# Tracing substitutions in a minibinder against an S100-P-like protein

The target is protein S100-P-like from Centroberyx.

Target sequence: MGRISQSMMSLIEIFNEYAAAEGNANTLTKTEVKKLFEEEIPTYLTGGKNQVEVDKLIQDLDEDGDSEVNFSEFMILISNLSCNFYEMMTAS

Starting binder: SEEEKKKAAEKEVVQKLFKAFFSIAALIYDYMNGEISISEVVEEAQELIDDLREIVEEIGASDFAKKFLKELEDVLKELKEKEANN

Computed backbone of the complex, before any changes:
């Protein structure tokens, strides 16, 4: 299994681990999202523009208290963070 | 300018490569949970990768983008092997 395949499996395993903590096993609650970011995503990946996006997600989950994040929505978020970080590293 | 247009095209392709990577992960997740078949994963992943290959070739994308695409193609190969063994 190549590094990309292993990375996809790691994302799935991480999501499942945090989602299983409470509520629906296939979705992340606000608490689980916060914990996942604190434990798994280092601050240099979330700083600046990415921190704004993460804060916005947390705010949206607070405003709609019944909202949870499924795996597809989590992948969209991580894609945006990855793109923003890549752009920052390659700027100038 | 032409330089700005080329930079914008490269940025867009890299965004599409990241989106394809995470979309394929989501397809695999759905397969593992019994929501879709391995054939559906292969079909959708093939479509995403075919679209990307055309764009990467058309714009003369960077070595980074070409390598990223190559690695996604390797994932598709693994998925096709799983489909064949099913």
């Amino acid at each position: 299994m190549g590094r990309i395949s292993q990375s996809m499996m790691s994302l799935i395993e991480i999501f499942n681990e945090y989602a299983a903590a409470e509520g629906n096993a296939n979705t992340l609650t606000k608490t689980e999202v916060k914990k996942l970011f604190e434990e798994e995503i280092p601050t240099y990946l979330t700083g600046g523009k990415n921190q704004v996006e993460v804060d916005k997600l947390i705010q949206d989950l607070d405003e709609d208290g019944d909202s949870e994040v499924n795996f597809s929505e989590f992948m969209i978020l991580i894609s945006n963070l990855s793109c923003n970080f890549y752009e920052m590293m390659t700027a100038s | 300018s032409e330089e700005e247009k080329k930079k914008a095209a490269e940025k867009e392709v890299v965004q599409k490569l990241f989106k394809a990577f995470f979309s394929i992960a989501a397809l695999i997740y759905d397969y593992m949970n019994g929501e879709i078949s391995i054939s559906e994963v292969v079909e959708e992943a093939q479509e995403l990768i075919d679209d990307l290959r055309e764009i990467v070739e058309e714009i003369g994308a960077s070595d980074f983008a070409k390598k990223f695409l190559k690695e996604l193609e390797d994932v598709l190969k693994e998925l096709k092997e799983k489909e064949a063994n099913n």

Every structure and binding outcome here comes from computation, and none has been measured.

## K11E, F21M, Y29F and N33D

Set against the starting binder, our first working design, the K11E/F21M/Y29F/N33D mutant is predicted to bind far worse. All four positions lie in the binder's first helix. K11 makes a salt bridge with the target's E87, which a glutamate would likely repel. F21 lies against target I4, S7, M8 and L11, and Y29 against I12, F15 and F71, while N33 has no regular partner. The mutant cannot be placed reliably on the target, and we cannot say which substitution is responsible.

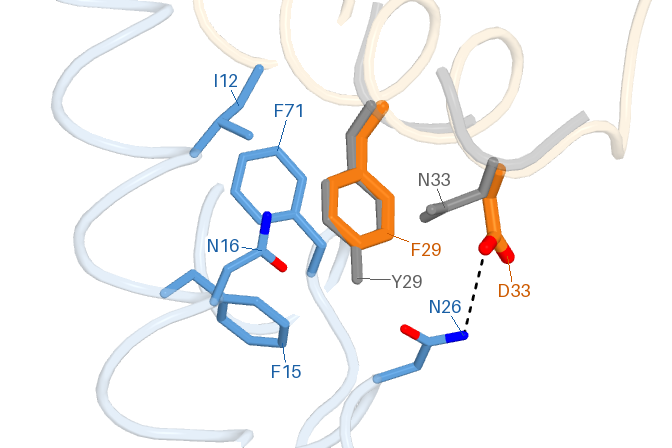
Y29F and N33D near target I12, F15, N16, N26 and F71, with old side chains in gray, new ones in orange and target residues in blue. Each close-up shows one of several predicted models, with close polar atoms joined by dashes; the text counts only contacts that most of the models share.

## E78K

For this binder, E78K is predicted to hinder binding. E78, in the third helix, hydrogen bonds to the target's S5. Lysine reverses the charge and cannot accept a hydrogen bond, so it plausibly breaks that link, although the modelled complex is too uncertain to show where it goes.

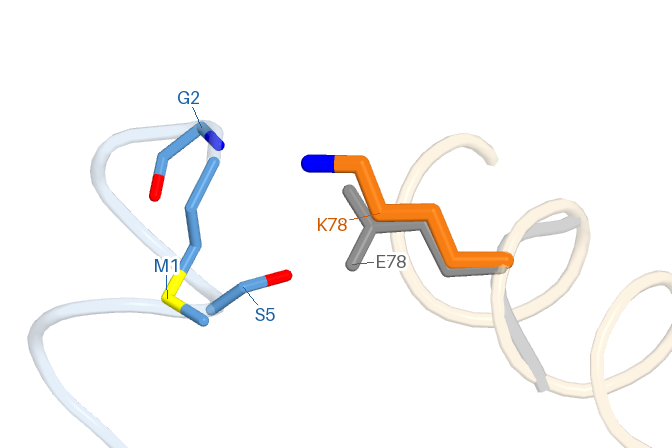
E78K beside target M1, G2 and S5.

## Y29V

With Y29V, the binder is expected to hold the target far less avidly, and no dependable binding geometry emerges. The tyrosine ring spans the target's I12, F15 and F71. Valine is hydrophobic too, but probably much too short to cover that patch.

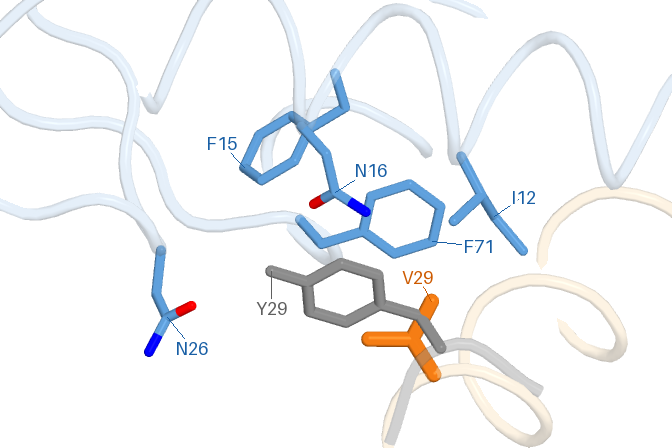
Y29V with target I12, F15, N16, N26 and F71.

## Q15W, F18V, F22S and A25M

The Q15W/F18V/F22S/A25M mutant is predicted to engage the target far less strongly than the working design. These substitutions run along the binding face of the first helix. Q15 meets target C83 and hydrogen bonds to E87, F18 covers S82, C83 and Y86, and A25 rests on M8. F22 reaches L11, M75, I78, S79 and S82. Replacing that well-surrounded ring with a small polar serine is an obvious suspect, but the substitutions are not separated and the mutant's placement is unresolved.

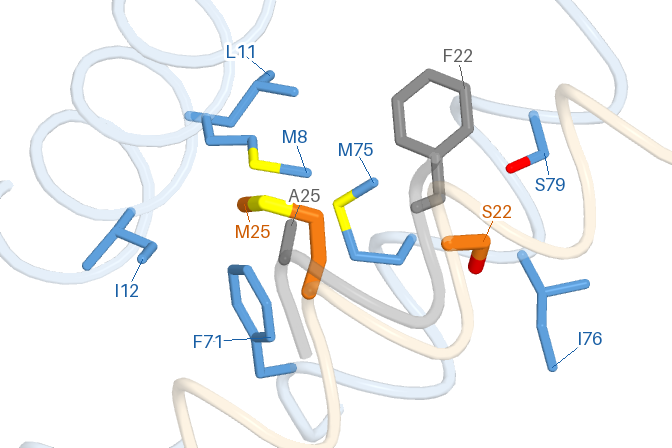
F22S and A25M among target M8, L11, I12, F71, M75, I76 and S79.

## F18Q, F22W, V75T and E78L

Upon F18Q, F22W, V75T and E78L, the complex is predicted to form far less readily. Polar groups arrive at binder position 18 and at position 75, where valine touches the target's I4 and M8. Tryptophan needs more room than F22, and leucine cannot keep E78's hydrogen bond to target S5. Any of these could contribute, and there is no trustworthy model of the complex to decide among them.

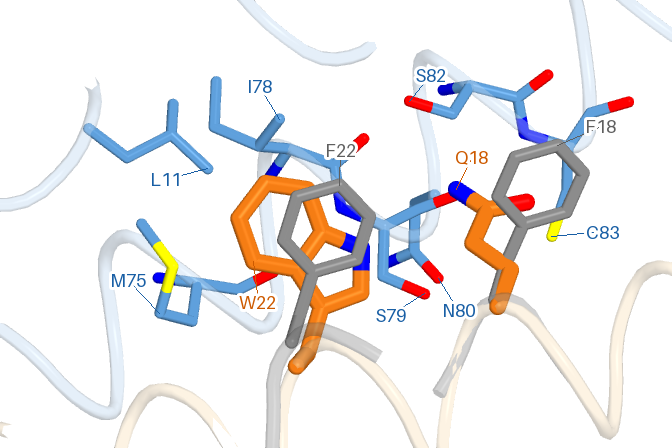
F22W and F18Q, laid onto the earlier design's pose, with target L11, M75, I78, S79, N80, S82 and C83.

## F64I

Should the binder carry F64I, its predicted affinity falls. F64 reaches from the third helix to the target's Y86, whereas isoleucine makes no lasting contact with the target. The shorter, branched side chain presumably cannot stand in for one ring lying against another. The starting binder remains the working design.

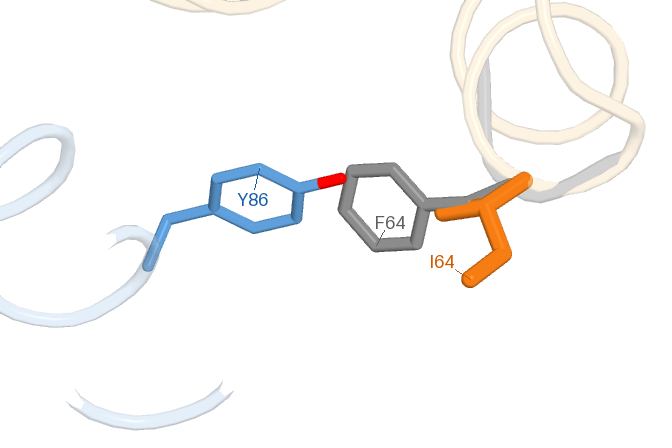
F64I next to target Y86.

## Q15F

Compared with the working design, the Q15F mutant is judged a better binder by the prediction. Glutamine touches the target's C83 and hydrogen bonds to E87, while phenylalanine keeps only the C83 contact. A nonpolar ring may be good company for a cysteine, but the contacts alone do not explain the gain. Q15F is carried forward.

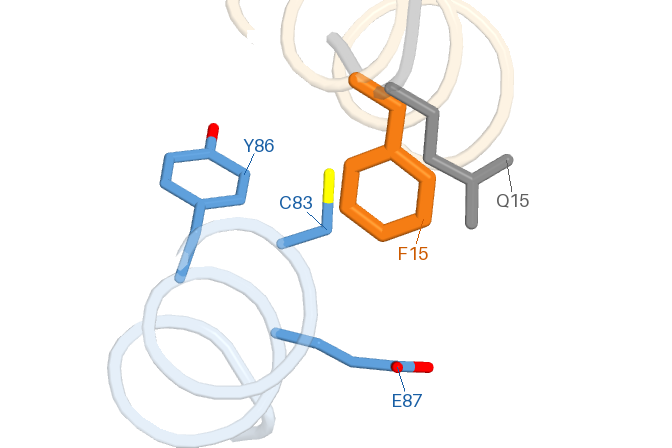
Q15F with target C83, Y86 and E87.

## F18I

In this binder, F18I is predicted to help binding. Isoleucine retains the contacts with target S82 and C83 but lets go of Y86. Meanwhile the binder's F15 extends its reach to Y86 and E87, and its K19 comes against C83. My reading is that the smaller side chain lets its neighbors settle onto the target, so the benefit may depend on those neighbors. The working design now carries Q15F and F18I.

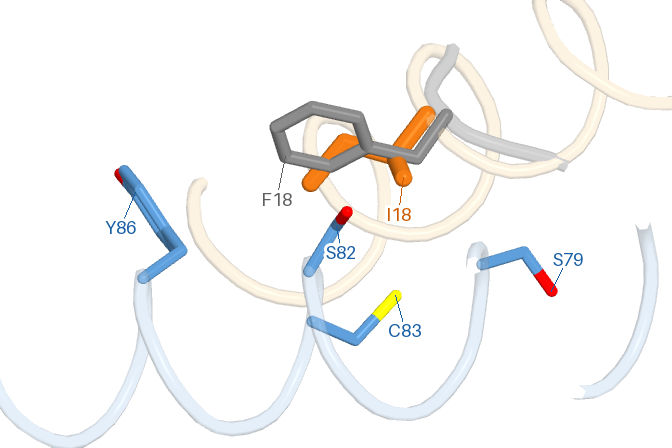
F18I facing target S79, S82, C83 and Y86.

## K19E, A25E, A26I and E78D

With K19E, A25E, A26I and E78D, the binder may well bind less avidly, according to the prediction. Where A25 touches only the target's M8, glutamate also meets L11, I12, F71 and M75. Isoleucine 26 adds S72 and M75 to alanine's contact with F71. More contact need not be better, however, and a charge among those hydrophobic residues is probably costly.

There are losses too. E19 only grazes target S79 and C83, and the shorter D78 gives up the hydrogen bonds to S5 and the G2 backbone. The binder's F21 loses target S7, and its F22 loses L11. The cost cannot be assigned to one substitution.

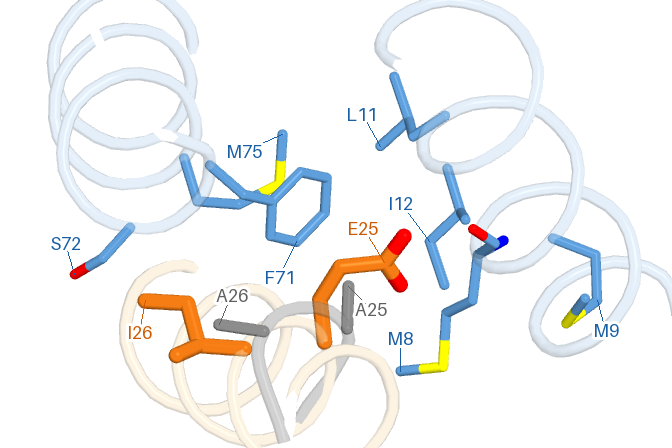
A25E and A26I amid target M8, M9, L11, I12, F71, S72 and M75.

## A9E

The A9E mutant is expected to engage the target about as strongly as the working design. Position 9 is early in the first helix, and neither residue keeps hold of the target, so the added charge seems to have little to act on. It is not retained.

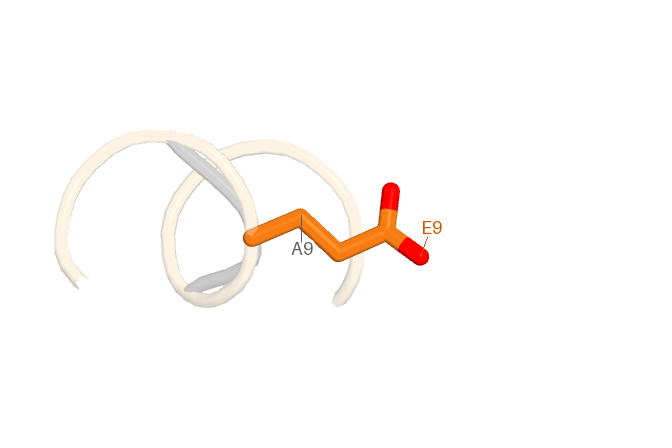
A9E, with no target residue near enough to draw.

## E10K, V14A, K19R and Y29H

Upon E10K, V14A, K19R and Y29H, the modelled complex forms far less readily. Position 10 only brushes the target's Y86 with either charge, and alanine 14 still touches Y86, though with less surface than valine. R19 keeps the C83 contact and adds a hydrogen bond to N80. H29 holds target I12 and F71 but loses F15.

Elsewhere in the binder, I18 picks up Y86, F68 meets I4, V75 shifts from I4 to S5, and E78 loses its bond to the G2 backbone. The smaller, more polar ring at 29 is a likely contributor, given Y29V, but it is not tested alone.

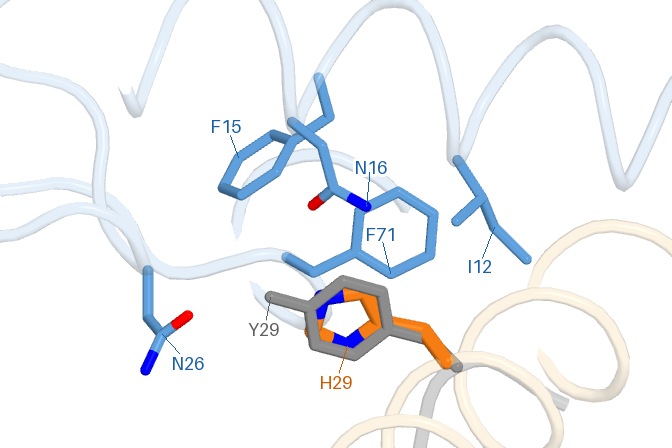
Y29H beside target I12, F15, N16, N26 and F71.

## A25G

If the binder carries A25G, its affinity is predicted to drop. The alanine methyl sits against the target's M8, while glycine only skims M8, I12, F71 and M75. Removing the methyl probably leaves a small gap, and glycine may also loosen the helix in the middle of its binding face.

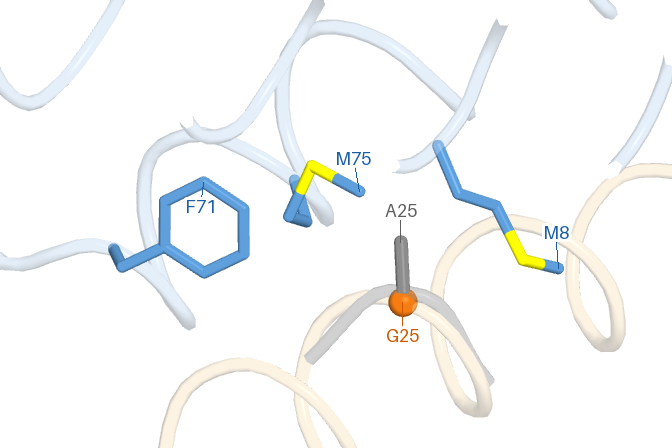
A25G with target M8, F71 and M75.

## S39T

Weighed against the working design, the S39T mutant comes out about equivalent in predicted binding. Position 39 belongs to the binder's second helix, and neither small hydroxyl-bearing side chain has a consistent partner on the target. Serine stays.

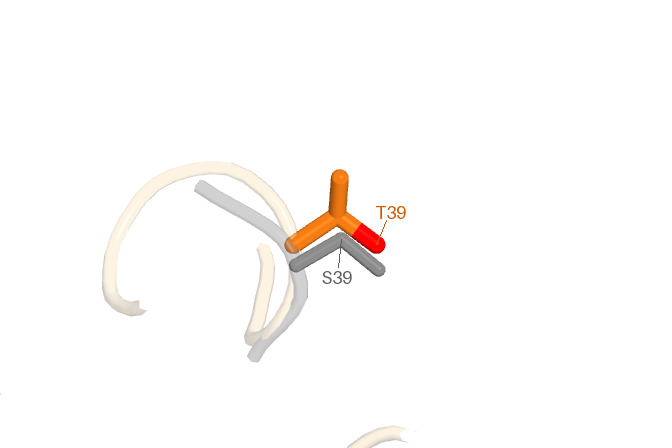
S39T, with no target residue within drawing range.

## K11L, F15Q, E47D and V75F

For this binder, the combination of K11L, F15Q, E47D and V75F is predicted to help binding. Leucine 11 gives up the salt bridge to target E87 but lies against both E87 and Y86. Position 15 returns to glutamine, releasing Y86 and E87 while keeping C83 and hydrogen bonding to its backbone. F75 adds target S5 to the I4 and M8 that valine touches. Position 47, in the second helix, stays out of the interface.

The binder's I18 and F64 now both meet Y86, while A26 loses F71. Fuller hydrophobic cover at both ends of the site is a reasonable explanation, though the credit belongs to the set. This mutant becomes the working design, with F18I still in place.

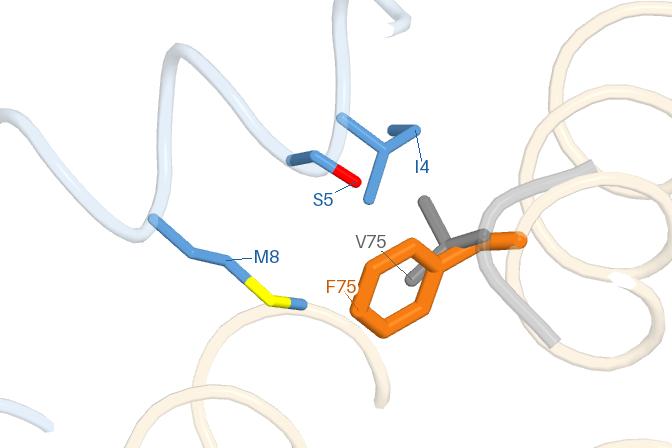
V75F against target I4, S5 and M8.

## K7N, F21Q, F22L and Y29H

With K7N, F21Q, F22L and Y29H, the binder is expected to bind far less avidly. K7 has only a glancing contact with the target's S92, but the other three are central rings. F21 covers target I4, S7, M8 and L11, and F22 covers L11, M75, I78 and S79. Y29 now hydrogen bonds to N16 as well as meeting I12, F15 and F71. Making these side chains smaller or more polar together probably strips away much of the hydrophobic contact, though no convincing complex is available to confirm it.

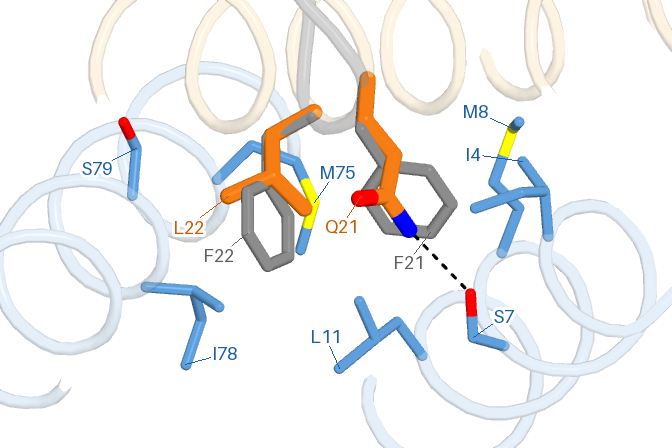
F22L and F21Q with target I4, S7, M8, L11, M75, I78 and S79.

## L48M

In the prediction, the L48M mutant engages the target about as strongly as the working design. One hydrophobic residue replaces another in the second helix, and neither is a regular part of the interface. Leucine is kept.

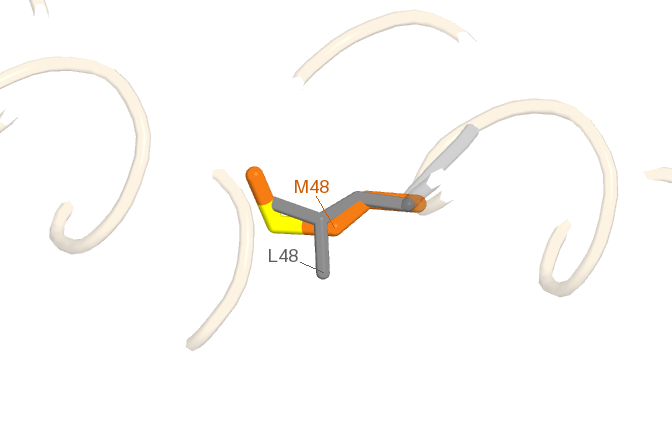
L48M, too far from the target for any of its residues to be drawn.

## I55L

Upon I55L, the complex is predicted to form about as readily as before. The two isomers differ only in branching, and this second-helix position makes no sustained contact with the target in either form. The working design is unchanged.

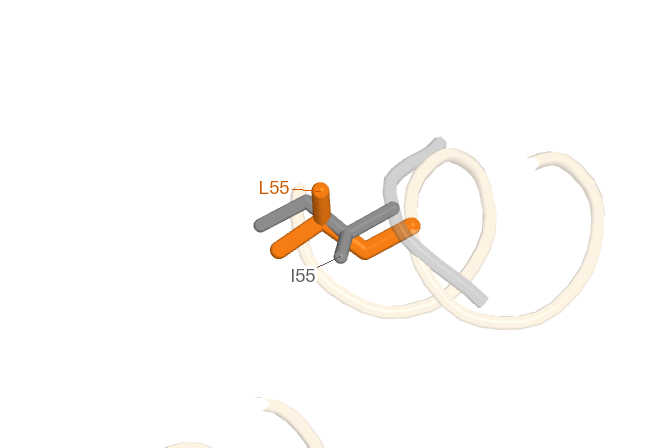
I55L, shown without target residues because none is close enough.

## E10D

Should the binder carry E10D, its predicted affinity holds roughly steady. Aspartate keeps the negative charge on a shorter side chain, and in this background neither residue at this first-helix position stays in touch with the target. The substitution is not adopted.

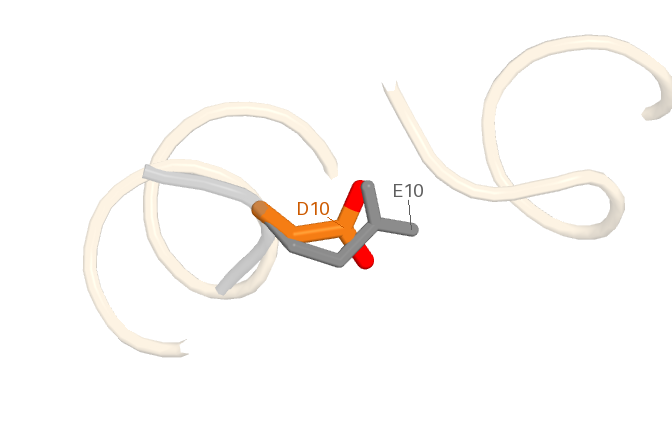
E10D, with no target residue close enough to show.

## What this target wants from a binder

The best design overall differs from the start by K11L, F18I, E47D and V75F, with position 15 back at glutamine. It is predicted to bind far better than the starting binder, through a confidently modelled interface.

Final binder: SEEEKKKAAELEVVQKLIKAFFSIAALIYDYMNGEISISEVVEEAQDLIDDLREIVEEIGASDFAKKFLKELEDFLKELKEKEANN

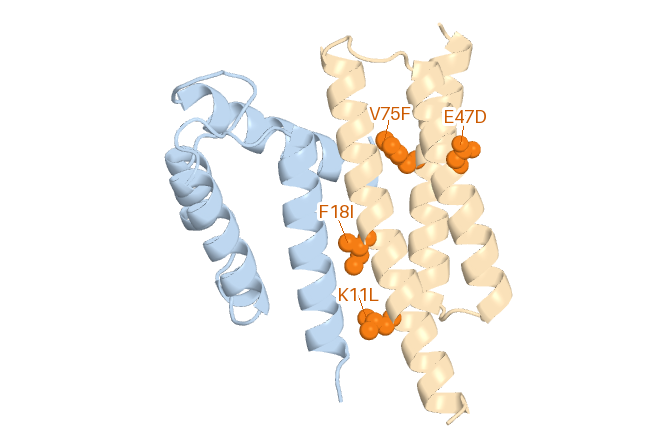
The whole final complex, with the target pale blue, the binder pale orange and side chains that differ from the start as orange spheres.

The predictions favor a largely hydrophobic face on the binder's first helix, supported by the third. At its center are F21, over target I4, M8 and L11, and F22, over L11, M75 and I78. Both are changed only alongside other positions, but every such mutant fares far worse. The case for a large ring at 29 is more direct, since valine alone is very costly there. Position 25 appears to want a small nonpolar side chain, and I24, I28 and M32 extend the cover over target M8, M9 and I12.

Around the target's C83 and Y86, the predictions favor keeping F64 and, at least beside a phenylalanine at 15, isoleucine over phenylalanine at 18. Binder position 15 can be aromatic or a hydrogen-bonding glutamine, depending on context. L11 joins V14 against target Y86, and the original salt bridge to E87 appears dispensable. At the other end, the favored design places F75 over target I4 and M8, with E71 pairing with R3 and E78 hydrogen bonding to S5.

The predictions argue against shrinking Y29 or F64, removing the methyl at 25 or reversing the charge at 78. Less directly, they argue against putting polar or charged groups into the hydrophobic center. Modest substitutions outside the interface, at binder positions 9, 10, 39, 48 and 55, make little difference to predicted binding.